User: The target is the cellulose biosynthesis protein BcsS from Rhodocyclales: MKKILNVTILSAAIAAFAAGNANADANAVYAGISAAEDSTFGYIGGIRAWNGDISKSGFLLRGKVLYGEYDYKTTAVPGGDVDGDAYHIELGIGYQWVNPSNRISLYGGVDHQNHDLSPNDTRNSTRGSTTGAAVQGEIETLGQPWYGGLIGKYSTANDTYWVRGRAGYKFGSVTVGPEAIGAGNNEYSETRYGLFLGFAATKSTAVSLSAGHRRADGDNDRKNQSGGYLGVDVSTTF

The starting design is a 79-residue minibinder: MTEEEKEEQKENFALITPIIRGYLLAAKDFFAKYDGDNGEEKFKAFVSVFRQILSPSLGLSGDDADENAEFVEAIFPDF

The predicted pose of the binder on its target:
Amino acid sequence: MKKILNVTILSAAIAAFAAGNANADANAVYAGISAAEDSTFGYIGGIRAWNGDISKSGFLLRGKVLYGEYDYKTTAVPGGDVDGDAYHIELGIGYQWVNPSNRISLYGGVDHQNHDLSPNDTRNSTRGSTTGAAVQGEIETLGQPWYGGLIGKYSTANDTYWVRGRAGYKFGSVTVGPEAIGAGNNEYSETRYGLFLGFAATKSTAVSLSAGHRRADGDNDRKNQSGGYLGVDVSTTF
Amino acid sequence: MTEEEKEEQKENFALITPIIRGYLLAAKDFFAKYDGDNGEEKFKAFVSVFRQILSPSLGLSGDDADENAEFVEAIFPDF
């Protein structure tokens, strides 16, 4: 039986992040979904600025929870089909540098992952629980009529990586442009190419929509997959 | 915000929120098509988290609480 994201637990976590009386916005919280024909993932995360102002340079505390379900085809099991679910719990500390034309951040921390497979594909090295060290780097443009952004993550847990590049042009509160994503772990890699639309809905709240084409490549036993993808993300500061 | 900036934001809001709403309806259908019985429940769980993030009663919406509430009402389909 597939697991469903437990909204009640996430709501309690969001409320814990919301406690604060800073004169400027100290916190950001975000949530999103990412879906393709062979996988769906949901996530929620938060960032708190040590100095009480997330718009300025300073130390950051970061947390994220991700849950997802996926399927793949393989010769390693009877019937050839495996359903998986996974969760990641990430915690980290970082620093951001905010300049007039750009923002750069670096984080270091820990990443706990669990993958549960049905049927049990014993050749899949991501199976079970593991905890690793993780790093994340980000750079994005500020104060320009165009947008450029790059974010990369690596975790020693299952050698998991995720990299996204975006470029866009701003039309008022709307930004539109191409994106590309490379991601993977010990058992697969993927690329995504598509478009994104960003919308600054209020001074503190933004939405990102994306869609395009995804190709996932497996190892010798796990078959390749391709199809469309979509993503939705919301973020707010407080 | 200047009065000119407020008027531009209102025009952008009116233009873009139906597009976001339409995209969210398409995403709902994609989840239902992909994962059958569980797909719509996953999408509804996301919508619930999104609404809670923007909820004034949880204190997540700072100075923009009224605008965030208006945005939520404009983009989410009835569930």

How does it sit on the target?

Model: Every structure and binding effect here is computed, not measured. The binder's first two helices lay hydrophobic side chains across the target's strands, while its third helix meets the region around target Thr202. This design is the first parent sequence, and any candidate that beats its parent replaces it.

User: What does Phe46Asp do in the binder's second helix?

Model: Computed binding goes down. Phe46 rests against target Gly32, Ile33 and Val232, and the candidate has no reliable pose. Replacing an aromatic ring with a short, charged group probably suits this nonpolar patch poorly.

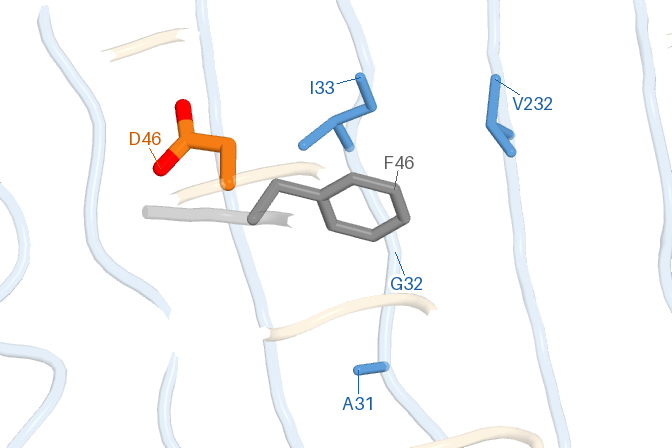
Phe46Asp is overlaid on the parent's pose, with the old side chain gray, the new one orange, and target Ala31, Gly32, Ile33 and Val232 blue. Dashes in these pictures mark polar contacts in a single prediction; the text follows the consensus of the predictions, so the two can differ.

User: And Gln52Asp with Asn68Asp?

Model: The pair comes out behind in the prediction. Binder Gln52, in helix two, hydrogen-bonds to target Ser11, and binder Asn68, in helix three, to target Thr202 and Thr205. The new contacts are uncertain, but aspartate cannot donate hydrogen bonds as these amides can, which may matter.

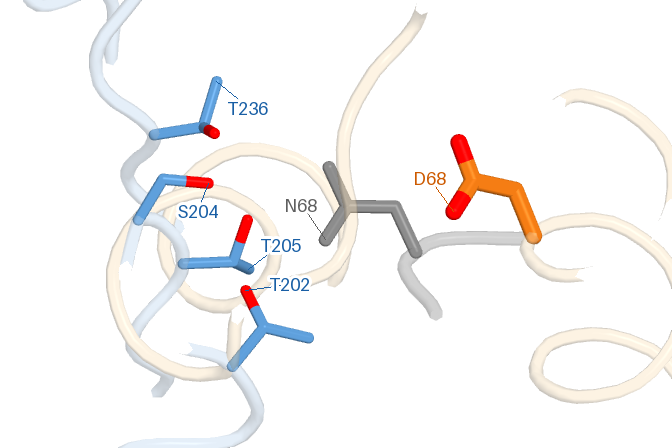
Asn68Asp is overlaid on the parent's pose near target Thr202 and Thr205.

User: What about Phe46Gln with Ile53Ala?

Model: The calculation disfavors it and cannot place the binder with confidence. Besides losing the Phe46 ring, helix two loses most of Ile53, which touches target Val29 and Ala31. Either mutation could thin the hydrophobic packing.

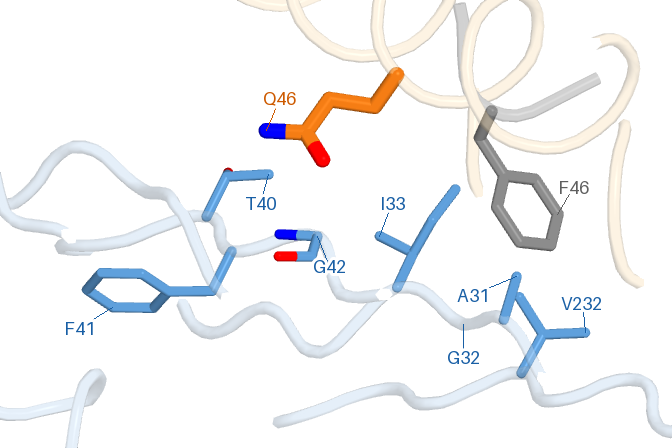
Phe46Gln appears with target Gly32, Ile33 and Val232.

User: How do Tyr23Arg, Val49Ala and Ile53Val fare?

Model: They come out behind, with no dependable predicted pose. Tyr23, in helix one, lies against target Leu209 and Val232 and hydrogen-bonds to the backbone of target Ser210 and Gly231. Arginine brings charge there, while the other mutations shorten side chains facing target Leu10, Val29 and Ala31. Their effects cannot be separated.

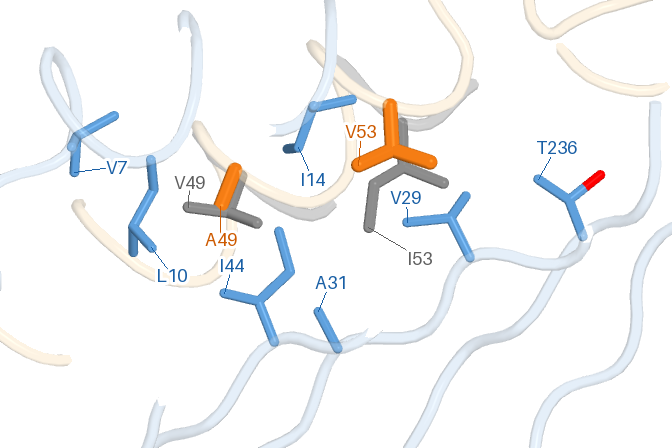
Ile53Val and Val49Ala are superimposed on the parent's pose beside target Leu10, Val29 and Ala31.

User: And Tyr23Ile with Phe43Met?

Model: Computed binding drops sharply, and the placement is unclear. Isoleucine lacks tyrosine's ring and hydroxyl, and methionine replaces a helix-two ring that meets target Ile33. Either loss could contribute.

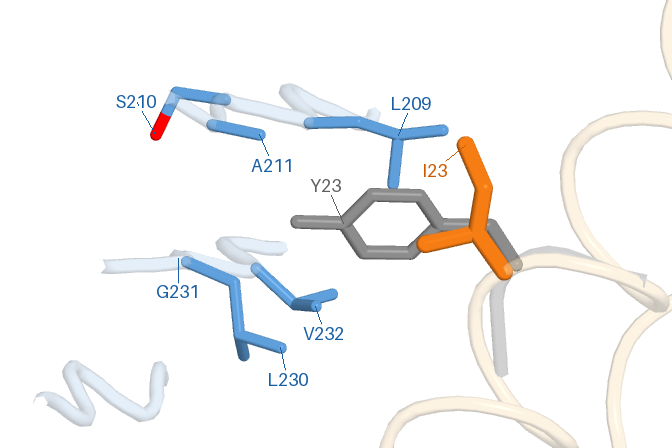
Tyr23Ile is overlaid on the parent's pose near target Leu209, Ser210, Gly231 and Val232.

User: What does Asn38Asp do?

Model: It is disfavored by the calculation. This binder loop residue only grazes target Lys2 and Ile4, and the candidate's pose is unresolved, so the contacts do not explain the result.

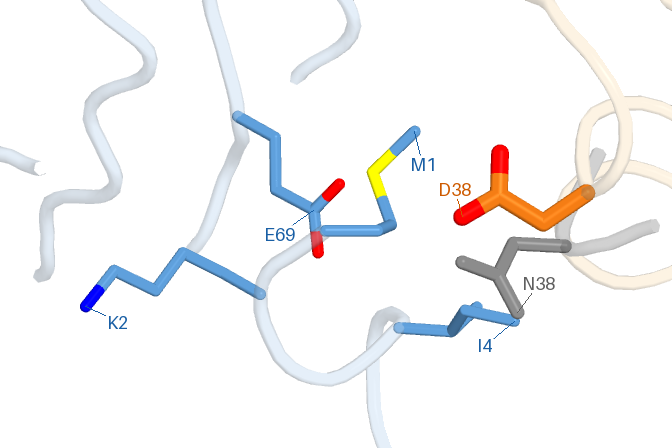
Asn38Asp is shown with target Lys2, Ile4 and Glu69.

User: What about Ile16Val, Glu67Phe and Phe71Ile?

Model: Computed binding falls, with no trustworthy pose. From helix one, Ile16 contacts target Val174, Leu197 and Phe199. From helix three, Phe71 contacts target Phe199, Ala201 and Val207, and binder Glu67 touches target Thr202. Smaller side chains may loosen the packing around target Phe199, or the new ring may suit the polar loop poorly.

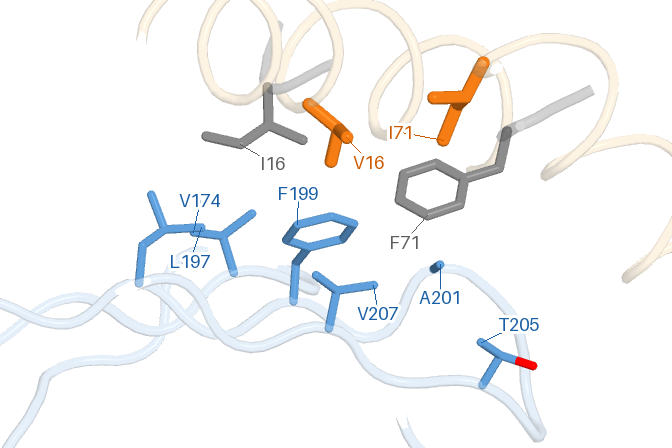
Ile16Val and Phe71Ile appear among target Val174, Leu197, Phe199 and Val207.

User: And Val49Tyr with Leu54Phe?

Model: This candidate lands far behind in the prediction. In helix two, Val49 meets target Leu10, and binder Leu54 meets target Thr205. Larger rings might crowd the interface, though there is no firm pose to confirm that.

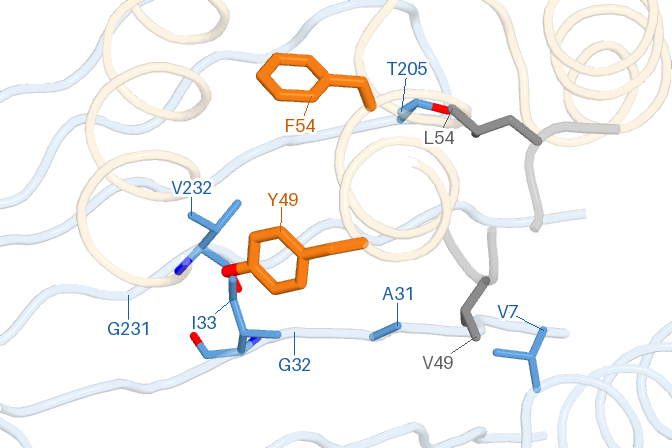
Val49Tyr and Leu54Phe are laid onto the parent's pose near target Val7, Ile33 and Thr205.

User: How does Phe30Tyr with Ile53Met fare?

Model: It comes out far ahead in the prediction and becomes the parent sequence. Binder Met53 keeps target Val29 and Ala31 and adds target Tyr30 and Val234, suggesting that a longer, flexible chain reaches more of the strands. The binder's own Tyr30, in helix one, retains target Ala35, Ala36 and Leu230 but leaves target Glu37.

Elsewhere, binder Gln9, Asn12 and Phe13 gain contacts with target Ser173, Val174 and Phe199 respectively, while binder Ile20 and Ala27 lose theirs with target Phe199 and Leu230. Neither mutation can take sole credit.

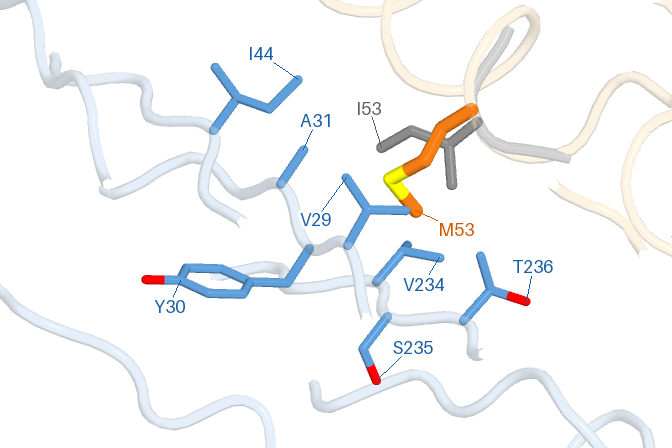
Ile53Met is shown against target Val29, Tyr30, Ala31 and Val234.

User: What about Ala32Asp, Ser57Ala and Val72Ile?

Model: Computed binding goes up greatly, so all three join the parent sequence. None of the old residues touches the target steadily, nor do Asp32 and Ile72. Ala57, in helix two, now rests on target Thr236 and hydrogen-bonds through its backbone to target Thr205.

The pose also shifts. Binder Glu5 forms a salt bridge with target Lys203, and binder Gln9 and Phe13 settle against target Thr202, with Gln9 giving up its hydrogen bonds. The gain may reflect this reseating, but its source is not isolated.

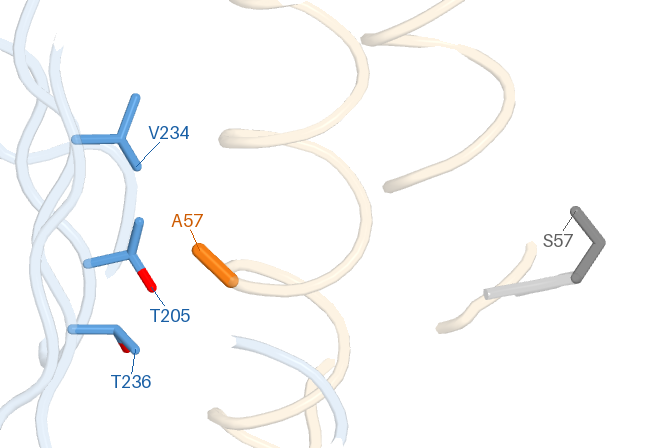
Ser57Ala appears near target Thr205 and Thr236, with the old binder laid onto the new pose.

User: And Glu5Tyr, Phe31Tyr and Phe50Leu?

Model: The calculation strongly disfavors them and yields no convincing pose. The first removes the charge paired with target Lys203, and the second adds a hydroxyl beside target Ala35 and Leu230. The third shrinks a helix-two side chain nestled among target Val207, Leu209, Val232 and Val234. Any could be costly.

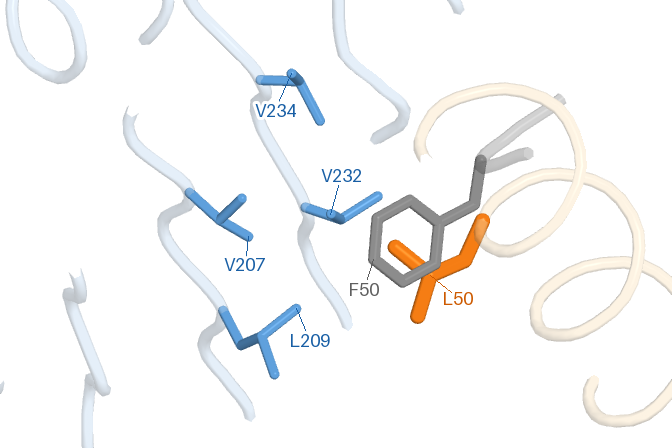
Phe50Leu is shown among target Val207, Leu209, Val232 and Val234.

User: How do Ile20Ala, Tyr30His and Leu58Phe fare?

Model: Computed binding goes down steeply. In the parent, binder Tyr30 now hydrogen-bonds to the backbone of target Glu37 and Gly228 and leans on target Leu230. Binder Ile20 brushes target Leu209, and binder Leu58 contacts target Thr205. Histidine may be too short to keep those bonds, but with three mutations and a doubtful pose, that is tentative.

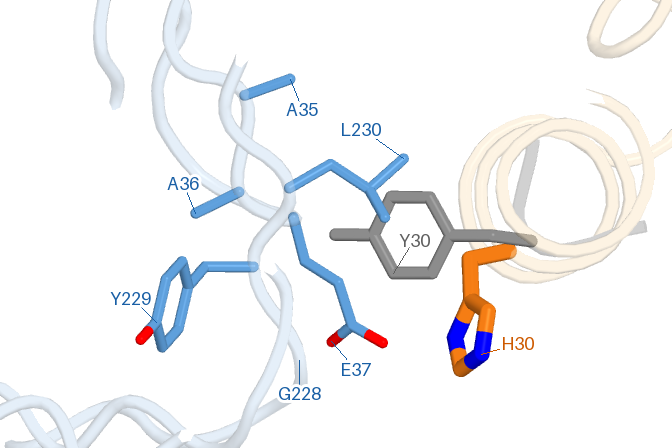
Tyr30His is overlaid on the parent's pose near target Glu37, Gly228 and Leu230.

User: What does Ser55Thr do?

Model: The calculation favors it, and it is carried into the parent sequence. Neither residue at this helix-two position holds a steady target contact. However, binder Ile20 now packs against target Phe199 and Leu209, and binder Tyr23 against target Ser210, so the added methyl group may act indirectly.

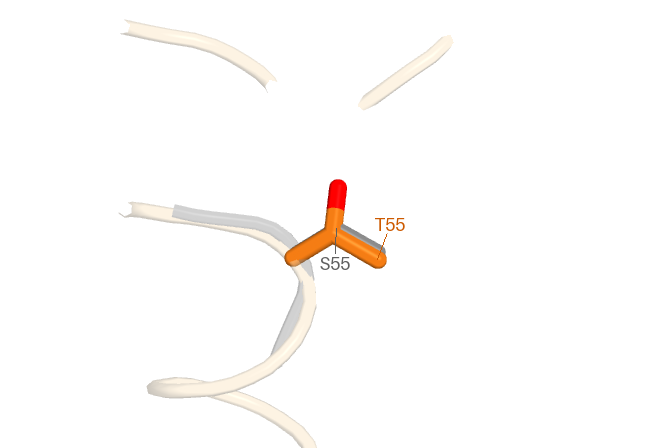
Ser55Thr is shown with no target residue close enough to draw.

User: And Ala45Ser with Leu54Ile?

Model: The pair falls far behind in the prediction. In helix two, Ala45 skims target Val7, whereas serine skims target Ile4. Binder Ile54 keeps leucine's contact with target Val234 and adds target Val207. Binder Ile19 gains target Leu197, but binder Gln9, Phe13 and Ile20 lose target Thr202, Ala201 and Leu209 respectively. Both new residues are less helix-friendly, and might disturb how the helices sit together.

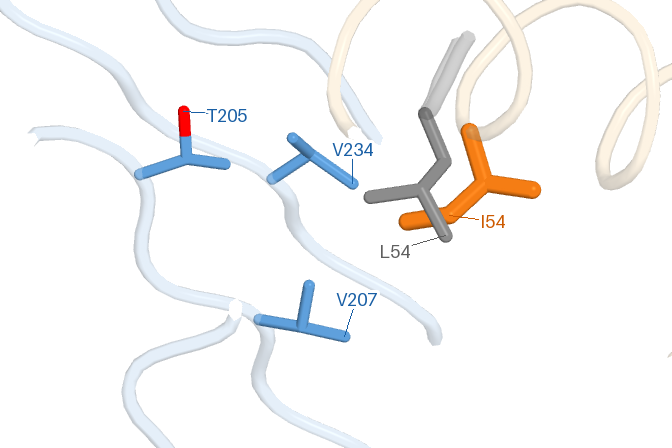
Leu54Ile appears with target Thr205, Val207 and Val234.

User: What about Tyr23Ile alone?

Model: Computed binding goes down by a wide margin, leaving no reliable pose. Tyr23 packs against target Leu209, Ser210, Leu230 and Val232 while bonding to the backbone of target Ser210 and Gly231. This isolated mutation suggests that hydrophobicity alone is insufficient there: the ring, the hydroxyl or both seem to matter.

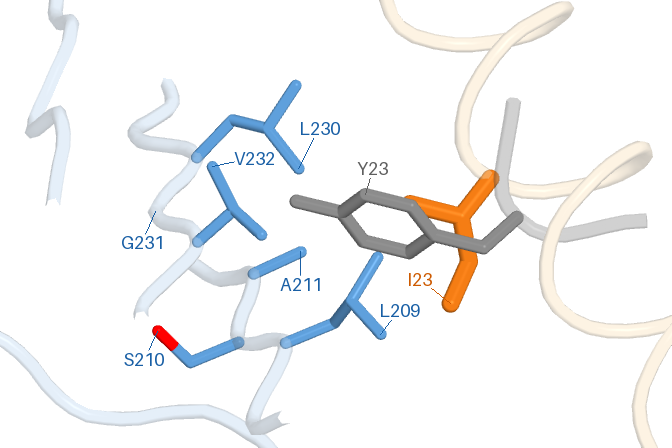
Tyr23Ile is shown with target Leu209, Ser210, Gly231 and Val232.

User: Which design is best overall?

Model: The one carrying Phe30Tyr, Ala32Asp, Ile53Met, Ser55Thr, Ser57Ala and Val72Ile. It comes out far ahead of the start, with a confidently predicted interface.

Its sequence is: MTEEEKEEQKENFALITPIIRGYLLAAKDYFDKYDGDNGEEKFKAFVSVFRQMLTPALGLSGDDADENAEFIEAIFPDF

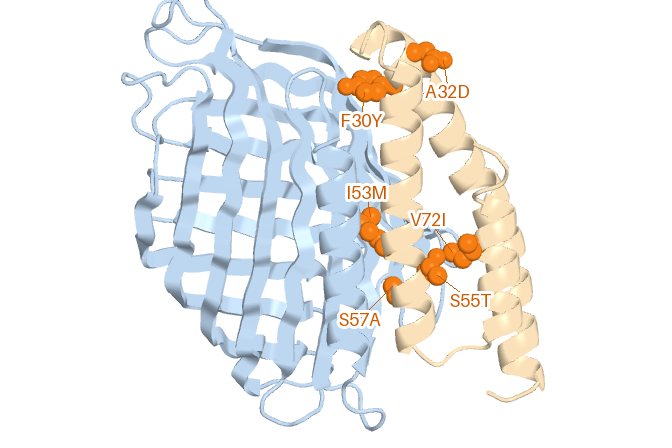
The final complex shows the target in pale blue and the binder in pale orange, with mutated side chains as orange spheres.

User: What does this target want from a binder?

Model: The predictions favor broad hydrophobic coverage of its strands. Aromatic binder residues Phe46 and Phe50 and flexible Met53 surround target Val232, while binder Ile16, Ile19 and Ile20 cover target Phe199. Tyrosines at binder positions 23 and 30 combine packing with hydrogen bonds to the target's backbone. Toward the edges, the favored design has a small Ala57 against target Thr236, an acidic Glu5 opposite target Lys203 and an amide, Gln52, bonded to target Ser11.

The clearest things to avoid in the binder are isoleucine at 23 and aspartate at 46 or 38, each disfavored on its own. Combined mutations also suggest caution about shrinking positions 16, 50 and 53 or putting bulky rings at 49, 54 and 58.